Researcher: The target is a LysR-family transcriptional regulator from Pseudomonadota, possibly just one domain.

Target sequence: MFHQLIPLVKAFKQAYPDIELELTSNEGFVDLLEKKTDLAIRIGQLSDSTLHARPLGSSLLYIVASPNYLTKRGVPEKVADLTQHETIGFSGPKVLNHWPLKGFQALQPVLTSSNGETVRQLALAGNGIACLSGFMVKKDIEEGRLIPLFERDKLTNTGREQVNAVYYKSSNVAKRISAFIDFIQPQLTL

Starting binder: MTFEELAARILFAYARYVRELEERQGRRGRYRYPLELYWDPENGGPIALFTFTFRDDEEDERRRR

Folding the sequences together gives this model.
């Protein structure tokens, strides 16, 4: 899904007219070796010791709903109020439905999806409350399309906040990748 | 910053990085930048895949399948 990237494509093509940009959006498990990928950007911690991980930044998880949903259903004030609300969750690993709220374990979501962009679109359309990384919803929050909830109560160290640049230690271009990351990091620290 | 905006900044930075390397080496090439987005079910977030390649002339590079 490239909904937030597409507005930048014109500027990219103007700056680099000799580059053929190929955009592909997929779902499912990805094997970096099978894809022959040089560099991956991903959220979360690594468990694979064959990979280098370079921190690029972090963003919190956000519990969000659209203004339209909140107008019709009210704003939950307490975590316990969530039992009276429509919640949107994931059909995949159950841990993804563990919201960053103290004393709140698992949801019984009324809607589920296997994909976070679909969850984001469901929330934007007013179907309920969702929990997503700020890397997905930060612009929606800033522009008022999604309203952050429980900002005082949410946990901020869940292991889903950091984004890393990831590449194989054995990659034949590992030194080039490392030099490139050194090059971009000052441009990313704002 | 959204994840997609981060991916775009990386594409801009890579294009600039490659241009600088080619100027030092006196080389020119045609470029293809595949950007793939996946949903990472393990960590509940997007994953962006980049291939860093110089494609000056694929026949001269003796590419194999």
């Amino acid at each position: 899904m490239f909904h937030q990237l597409i507005p930048l494509v014109k500027a990219f093509k103007q700056a680099y007219p000799d580059i053929e940009l190929e955009l592909t959006s997929n779902e499912g498990f990805v094997d970096l070796l099978e894809k022959k990928t040089d560099l991956a950007i991903r959220i979360g911690q690594l468990s694979d010791s064959t990979l280098h991980a370079r921190p690029l930044g972090s963003s919190l998880l956000y519990i969000v709903a659209s203004p339209n949903y909140l107008t019709k259903r009210g704003v939950p004030e307490k975590v316990a109020d969530l039992t009276q609300h429509e919640t949107i969750g994931f059909s995949g690993p159950k841990v993804l439905n563990h919201w960053p709220l103290k004393g709140f374990q698992a949801l019984q979501p009324v809607l589920t999806s296997s994909n976070g962009e679909t969850v984001r679109q469901l929330a934007l359309a007013g179907n309920g409350i969702a929990c997503l990384s700020g890397f997905m919803v930060k612009k929606d929050i800033e522009e008022g399309r999604l309203i952050p909830l429980f900002e005082r109560d949410k946990l901020t160290n869940t292991g889903r906040e950091q984004v890393n640049a990831v590449y194989y230690k054995s990659s034949n271009v590992a030194k080039r990748i490392s030099a490139f990351i050194d090059f971009i990091q000052p441009q990313l620290t704002l | 910053m959204t994840f997609e905006e981060l991916a775009a900044r990386i594409l801009f930075a890579y294009a600039r990085y490659v241009r600088e390397l080619e100027e030092r080496q006196g080389r020119r090439g045609r470029y293809r930048y595949p950007l793939e987005l996946y949903w990472d079910p393990e960590n509940g977030g997007p994953i962006a895949l980049f291939t860093f390649t110089f494609r000056d002339d694929e026949e001269d590079e003796r590419r194999r399948r």

How does this 65-residue minibinder sit?

Modeller: Its helix lies against target F12, Y16, F180 and F183. One strand pairs with the target backbone from E20 to N26, another from D38 to I41. All structures and outcomes here are computed predictions, plausible but unverified by measurement. Each trial is compared with the template, the best design so far.

Researcher: Binder F50 packs against target L39 and I41 and pairs its backbone with D38 and L39. After F50N, is predicted binding up, down or flat?

Modeller: Down. Asparagine only grazes target T37 and L39, and the pairing disappears. The ring probably anchors this strand on a hydrophobic patch.

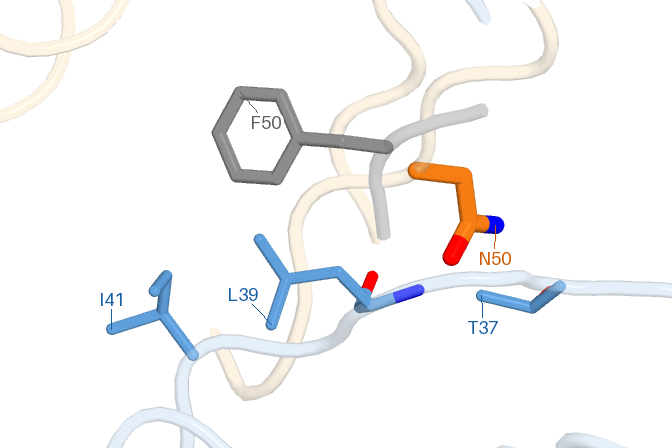
F50N near target T37, L39 and I41, with the old side chain gray, the new one orange and target residues blue. Only one of the repeated predictions is pictured each time, with dashes for its possible hydrogen bonds; the discussion ignores those that don't recur across predictions.

Researcher: Binder T51 brushes target K36, T37 and D38. Does T51Q undermine the template's modelled binding?

Modeller: No, it keeps pace. Glutamine stays just as peripheral, near target K35, K36 and D38.

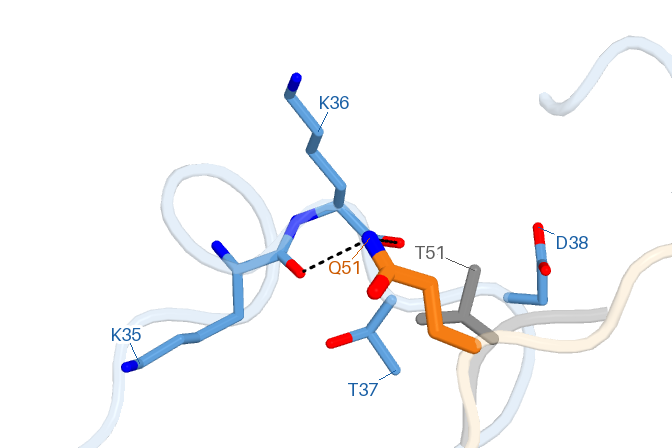
T51Q with target K35, K36, T37 and D38.

Researcher: Binder Y31 makes a backbone hydrogen bond with target E20. Is Y31W a predicted gain, a loss or neutral?

Modeller: Neutral. Tryptophan keeps the bond and adds packing on target I19, to no clear benefit.

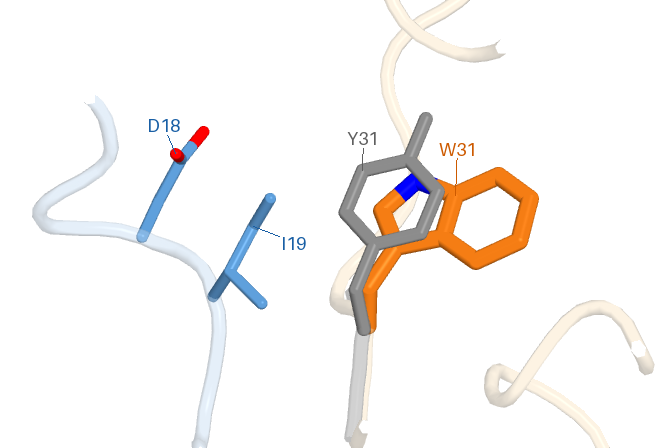
Y31W beside target D18 and I19.

Researcher: Back to binder T51, at the fringe of target K36 to D38. Should T51N be expected to gain binding?

Modeller: No, it is neutral. Asparagine merely skims target D38. This position seems to contribute little.

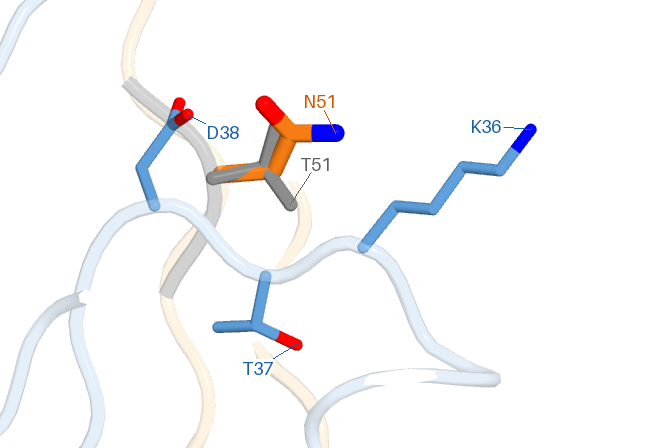
T51N with target K36, T37 and D38.

Researcher: Binder Y14 touches target F180, R16 contacts F183 and Q187, and R19 contacts A15 and Y16. Which way does predicted binding go with Y14D, R16P and R19H?

Modeller: Down, and the binder cannot be placed reliably. Proline may break the helix, and aspartate suits an aromatic neighbour poorly, but the effects can't be separated.

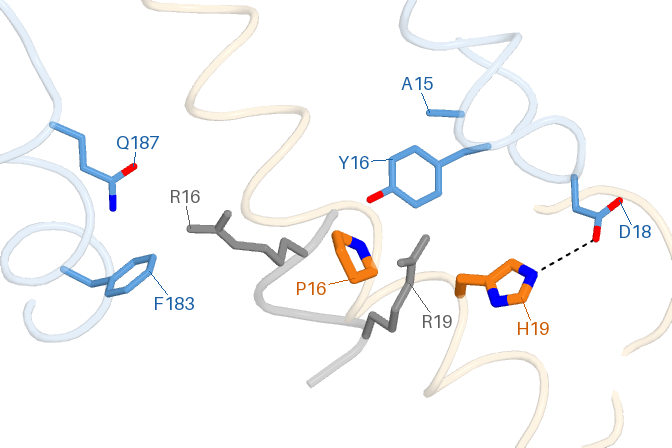
R16P and R19H near target A15, Y16, F183 and Q187.

Researcher: Binder T2 rests on target Q4, L6 on L188, and A48 pairs with the I41 backbone. Do T2I, L6V and A48Y undermine modelled binding?

Modeller: Yes, and again the placement is uncertain. Tyrosine might crowd the strand, or valine weaken the helix, but no contacts are available to check either idea.

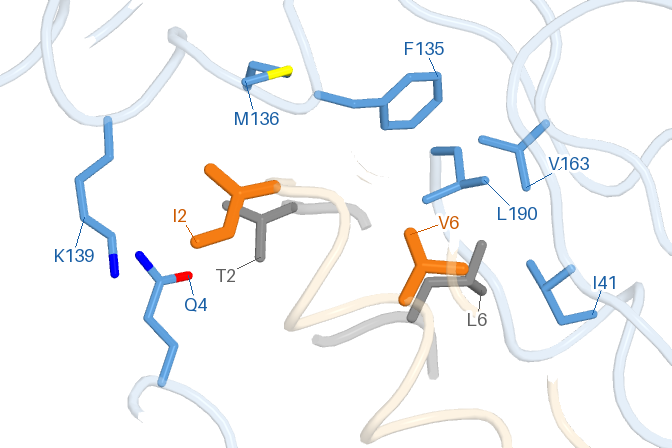
L6V and T2I among target Q4, I41, F135 and L190.

Researcher: Binder L6 meets target L188, I10 meets I41, F180 and I184, and L11 meets F12 and L21. How would you label the prediction for L6Y, I10L and L11E?

Modeller: Neutral. Tyrosine also reaches target L56 and L190, and leucine adds L188, while glutamate keeps only L21. Extra packing may offset a charge on a greasy surface.

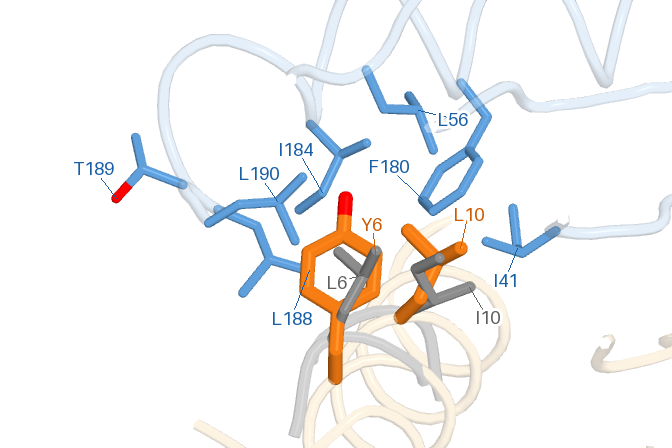
L6Y and I10L against target I41, L56, F180, I184, L188 and L190.

Researcher: Binder R32 forms a salt bridge with target E20. Is R32A expected to gain binding?

Modeller: No, it is neutral. Alanine gives up the bridge and touches target E22. Perhaps water competes for those charges, making the pair worth little.

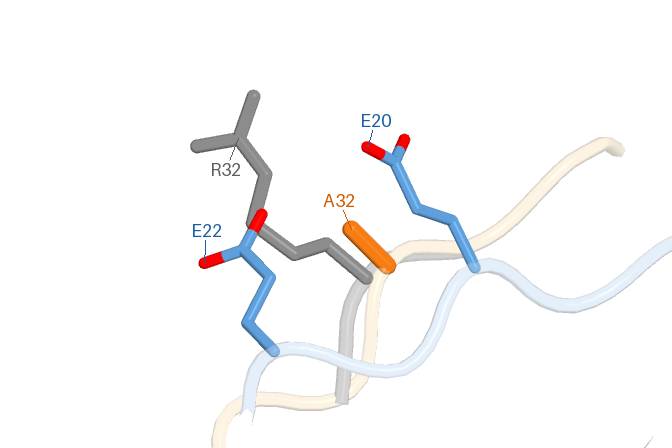
R32A beside target E20 and E22.

Researcher: Binder Y17 lies against target F180 and F183. With Y17M, is modelled binding up, down or flat?

Modeller: Flat. Methionine retains only target F180, so a flexible hydrophobic chain apparently suffices.

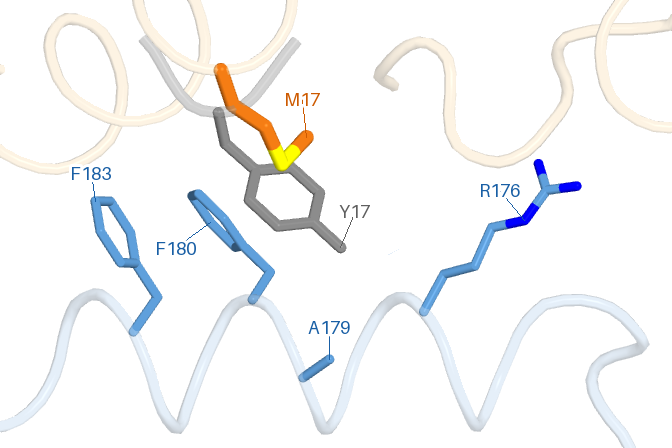
Y17M near target A179, F180 and F183.

Researcher: Binder Y14 packs on target F180. Y33 covers F12 and I19 and pairs with E20 and E22. Y38 touches N26 and V30 and hydrogen-bonds to K35. Do Y14I, Y33A and Y38F undermine predicted binding?

Modeller: No, they keep pace. Isoleucine still meets target F180, alanine keeps only the backbone bonds, and phenylalanine swaps the K35 bond for packing. Preserved strand pairing may explain the tolerance.

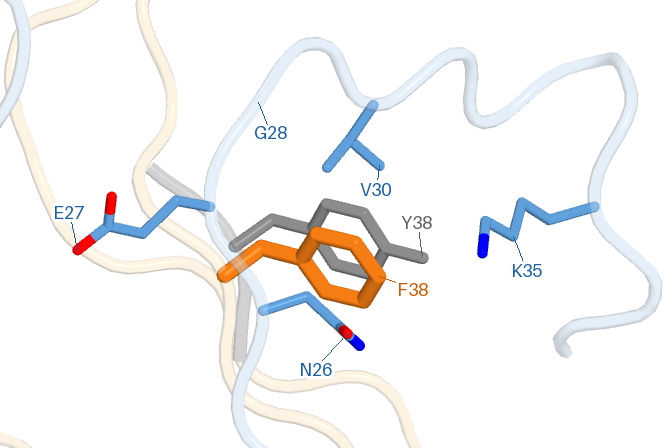
Y38F with target N26, V30 and K35.

Researcher: Binder L37 contacts target F2 and pairs with T24 and N26. Is L37K a computed gain, a loss or neutral?

Modeller: Neutral. All three contacts remain, with lysine's hydrocarbon stem presumably standing in for leucine.

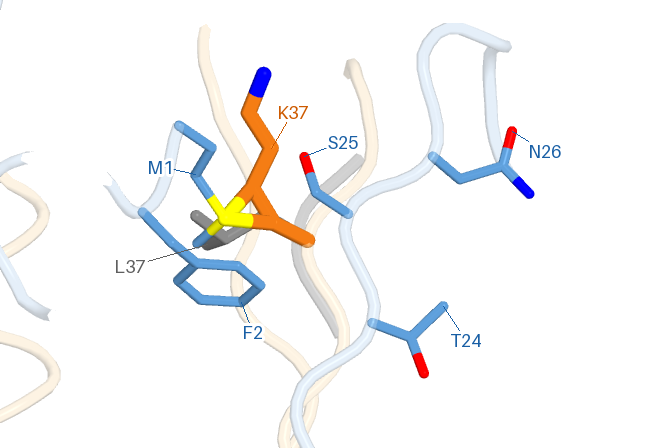
L37K near target F2, T24 and N26.

Researcher: Binder E4 packs on the target's N-terminus and hydrogen-bonds to the backbone of H3, Q4 and L5. R9 grazes target Q187 and L188, and binder F12 touches target A11, F12 and Y16. Should E4Y, R9F and F12W be expected to gain binding?

Modeller: Yes, they gain, and this becomes the template. Binder F9 packs against target I184, Q187 and L188, and W12 adds A15. Y4 loses the hydrogen bonds, keeping mainly its contact with Q4. Better hydrophobic coverage is the likely reason, though no replacement is isolated.

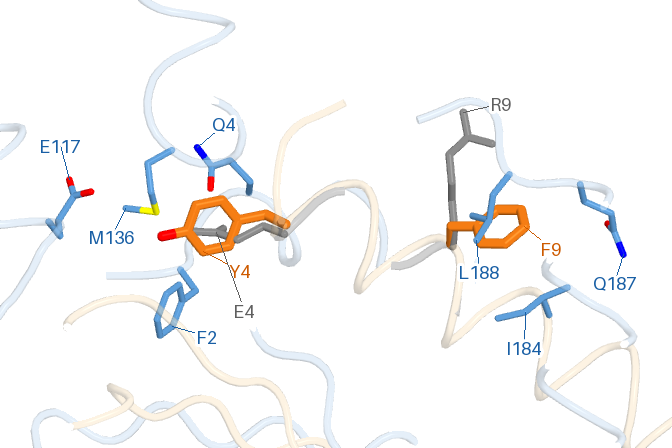
E4Y and R9F with target F2, Q4, I184, Q187 and L188.

Researcher: Binder P34 hardly reaches target E22. Where does P34K take predicted binding?

Modeller: Up, so it joins the template. Lysine packs against target E22 and forms a salt bridge with it. Removing proline also restores a backbone NH, which may steady the strand.

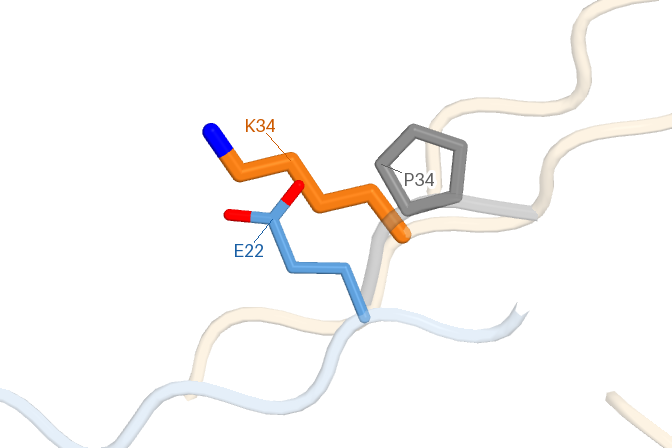
P34K beside target E22.

Researcher: In this template, binder Y4 rests on target Q4 and L5. Does Y4E undermine modelled binding?

Modeller: No, it builds on it and is carried forward. Glutamate recovers the hydrogen bonds to target H3, Q4 and L5, probably because its carboxylate accepts several backbone NH groups at once. The earlier gain therefore likely came despite the tyrosine.

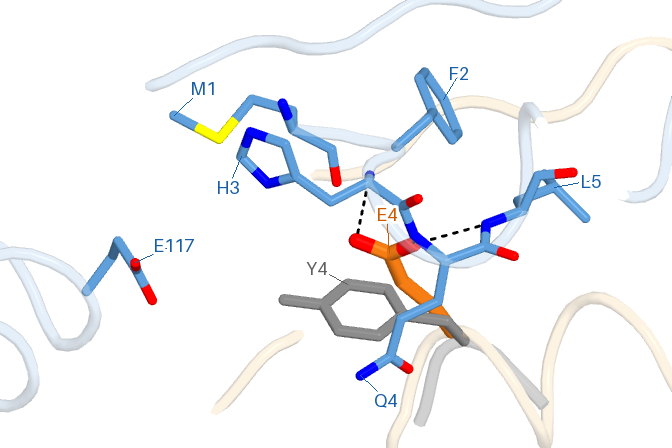
Y4E with target F2, H3, Q4 and L5.

Researcher: Binder F9 covers target I184, Q187 and L188, and W12 covers A11, F12, A15 and Y16. Y33 touches target F12 and I19 while pairing with E20 and E22. What is the predicted label for F9R, W12F and Y33I?

Modeller: Loss, so the template stands. Arginine keeps only target L188, and phenylalanine only target F12. Isoleucine stays paired and touches I19 and L21. Since an earlier trial tolerated alanine at 33, I suspect positions 9 and 12, without knowing which matters more.

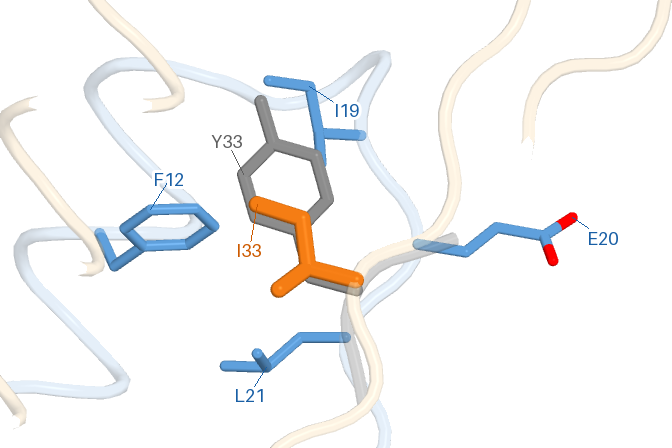
Y33I among target F12, I19, E20 and L21.

Researcher: Binder T53 has no consistent target contact. Is T53R expected to gain binding?

Modeller: No, it is neutral. Arginine bonds to the target K36 backbone and forms a salt bridge with D38, but the new contacts don't translate into an advantage.

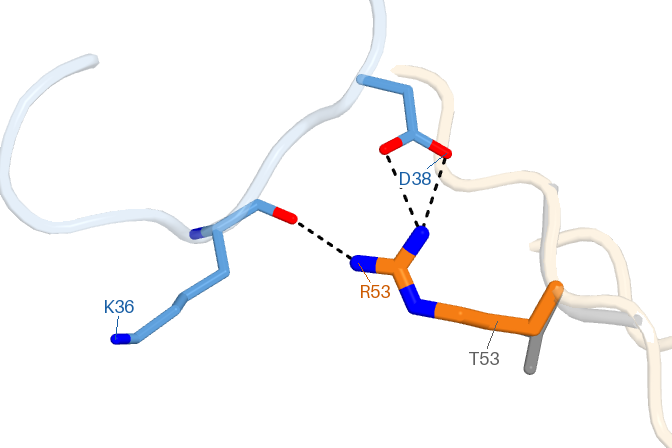
T53R near target K36 and D38.

Researcher: Binder W39 packs against target F90, N115, G116 and M136 and hydrogen-bonds to the S114 backbone. After W39L, is predicted binding up, down or flat?

Modeller: Flat. Leucine leaves that site, touches target F29 and forms backbone bonds with G28 and V30. The new pairing may compensate for the missing ring.

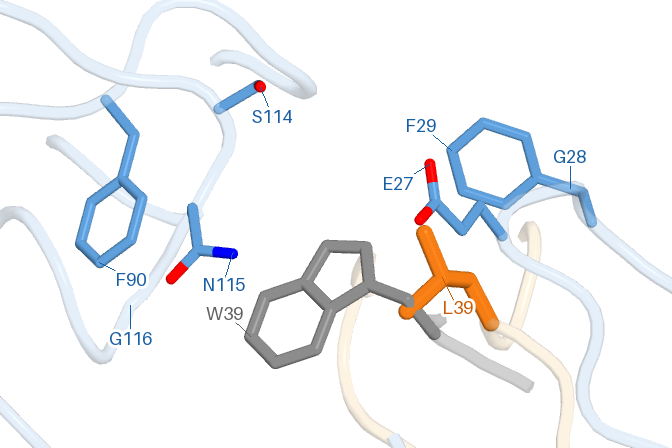
W39L with target G28, F29, F90, S114, N115 and G116.

Researcher: Which design is best overall?

Modeller: The one carrying R9F, F12W and P34K, with glutamate restored at position 4. Its predicted binding is far better than the starting design's, and its interface is modelled with confidence.

Final binder: MTFEELAAFILWAYARYVRELEERQGRRGRYRYKLELYWDPENGGPIALFTFTFRDDEEDERRRR

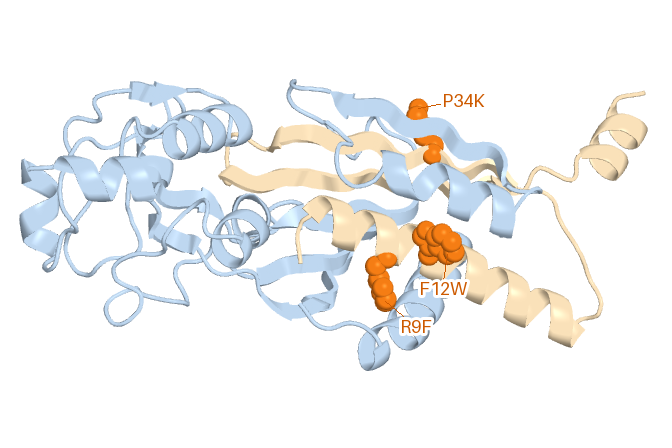
The final complex, with the target pale blue, the binder pale orange and side chains differing from the start as orange spheres.

Researcher: What does this target want from a binder?

Modeller: The predictions favor an intact helix with large aromatics: phenylalanine at binder position 9 against target I184 and L188, and tryptophan at 12 against A11, F12, A15 and Y16, though these two are only assessed together. They favor glutamate over tyrosine at 4, facing the target's N-terminal backbone, lysine over proline at 34 beside target E22, and phenylalanine at 50 against target L39 and I41.

Both strands should keep their backbone pairing, while binder positions 17, 31, 32, 37, 39, 51 and 53 tolerate the replacements tried. Avoid a small polar residue at 50 and, more tentatively, proline within the helix or bulk at 48. An added salt bridge or ring contact does not by itself guarantee better predicted binding.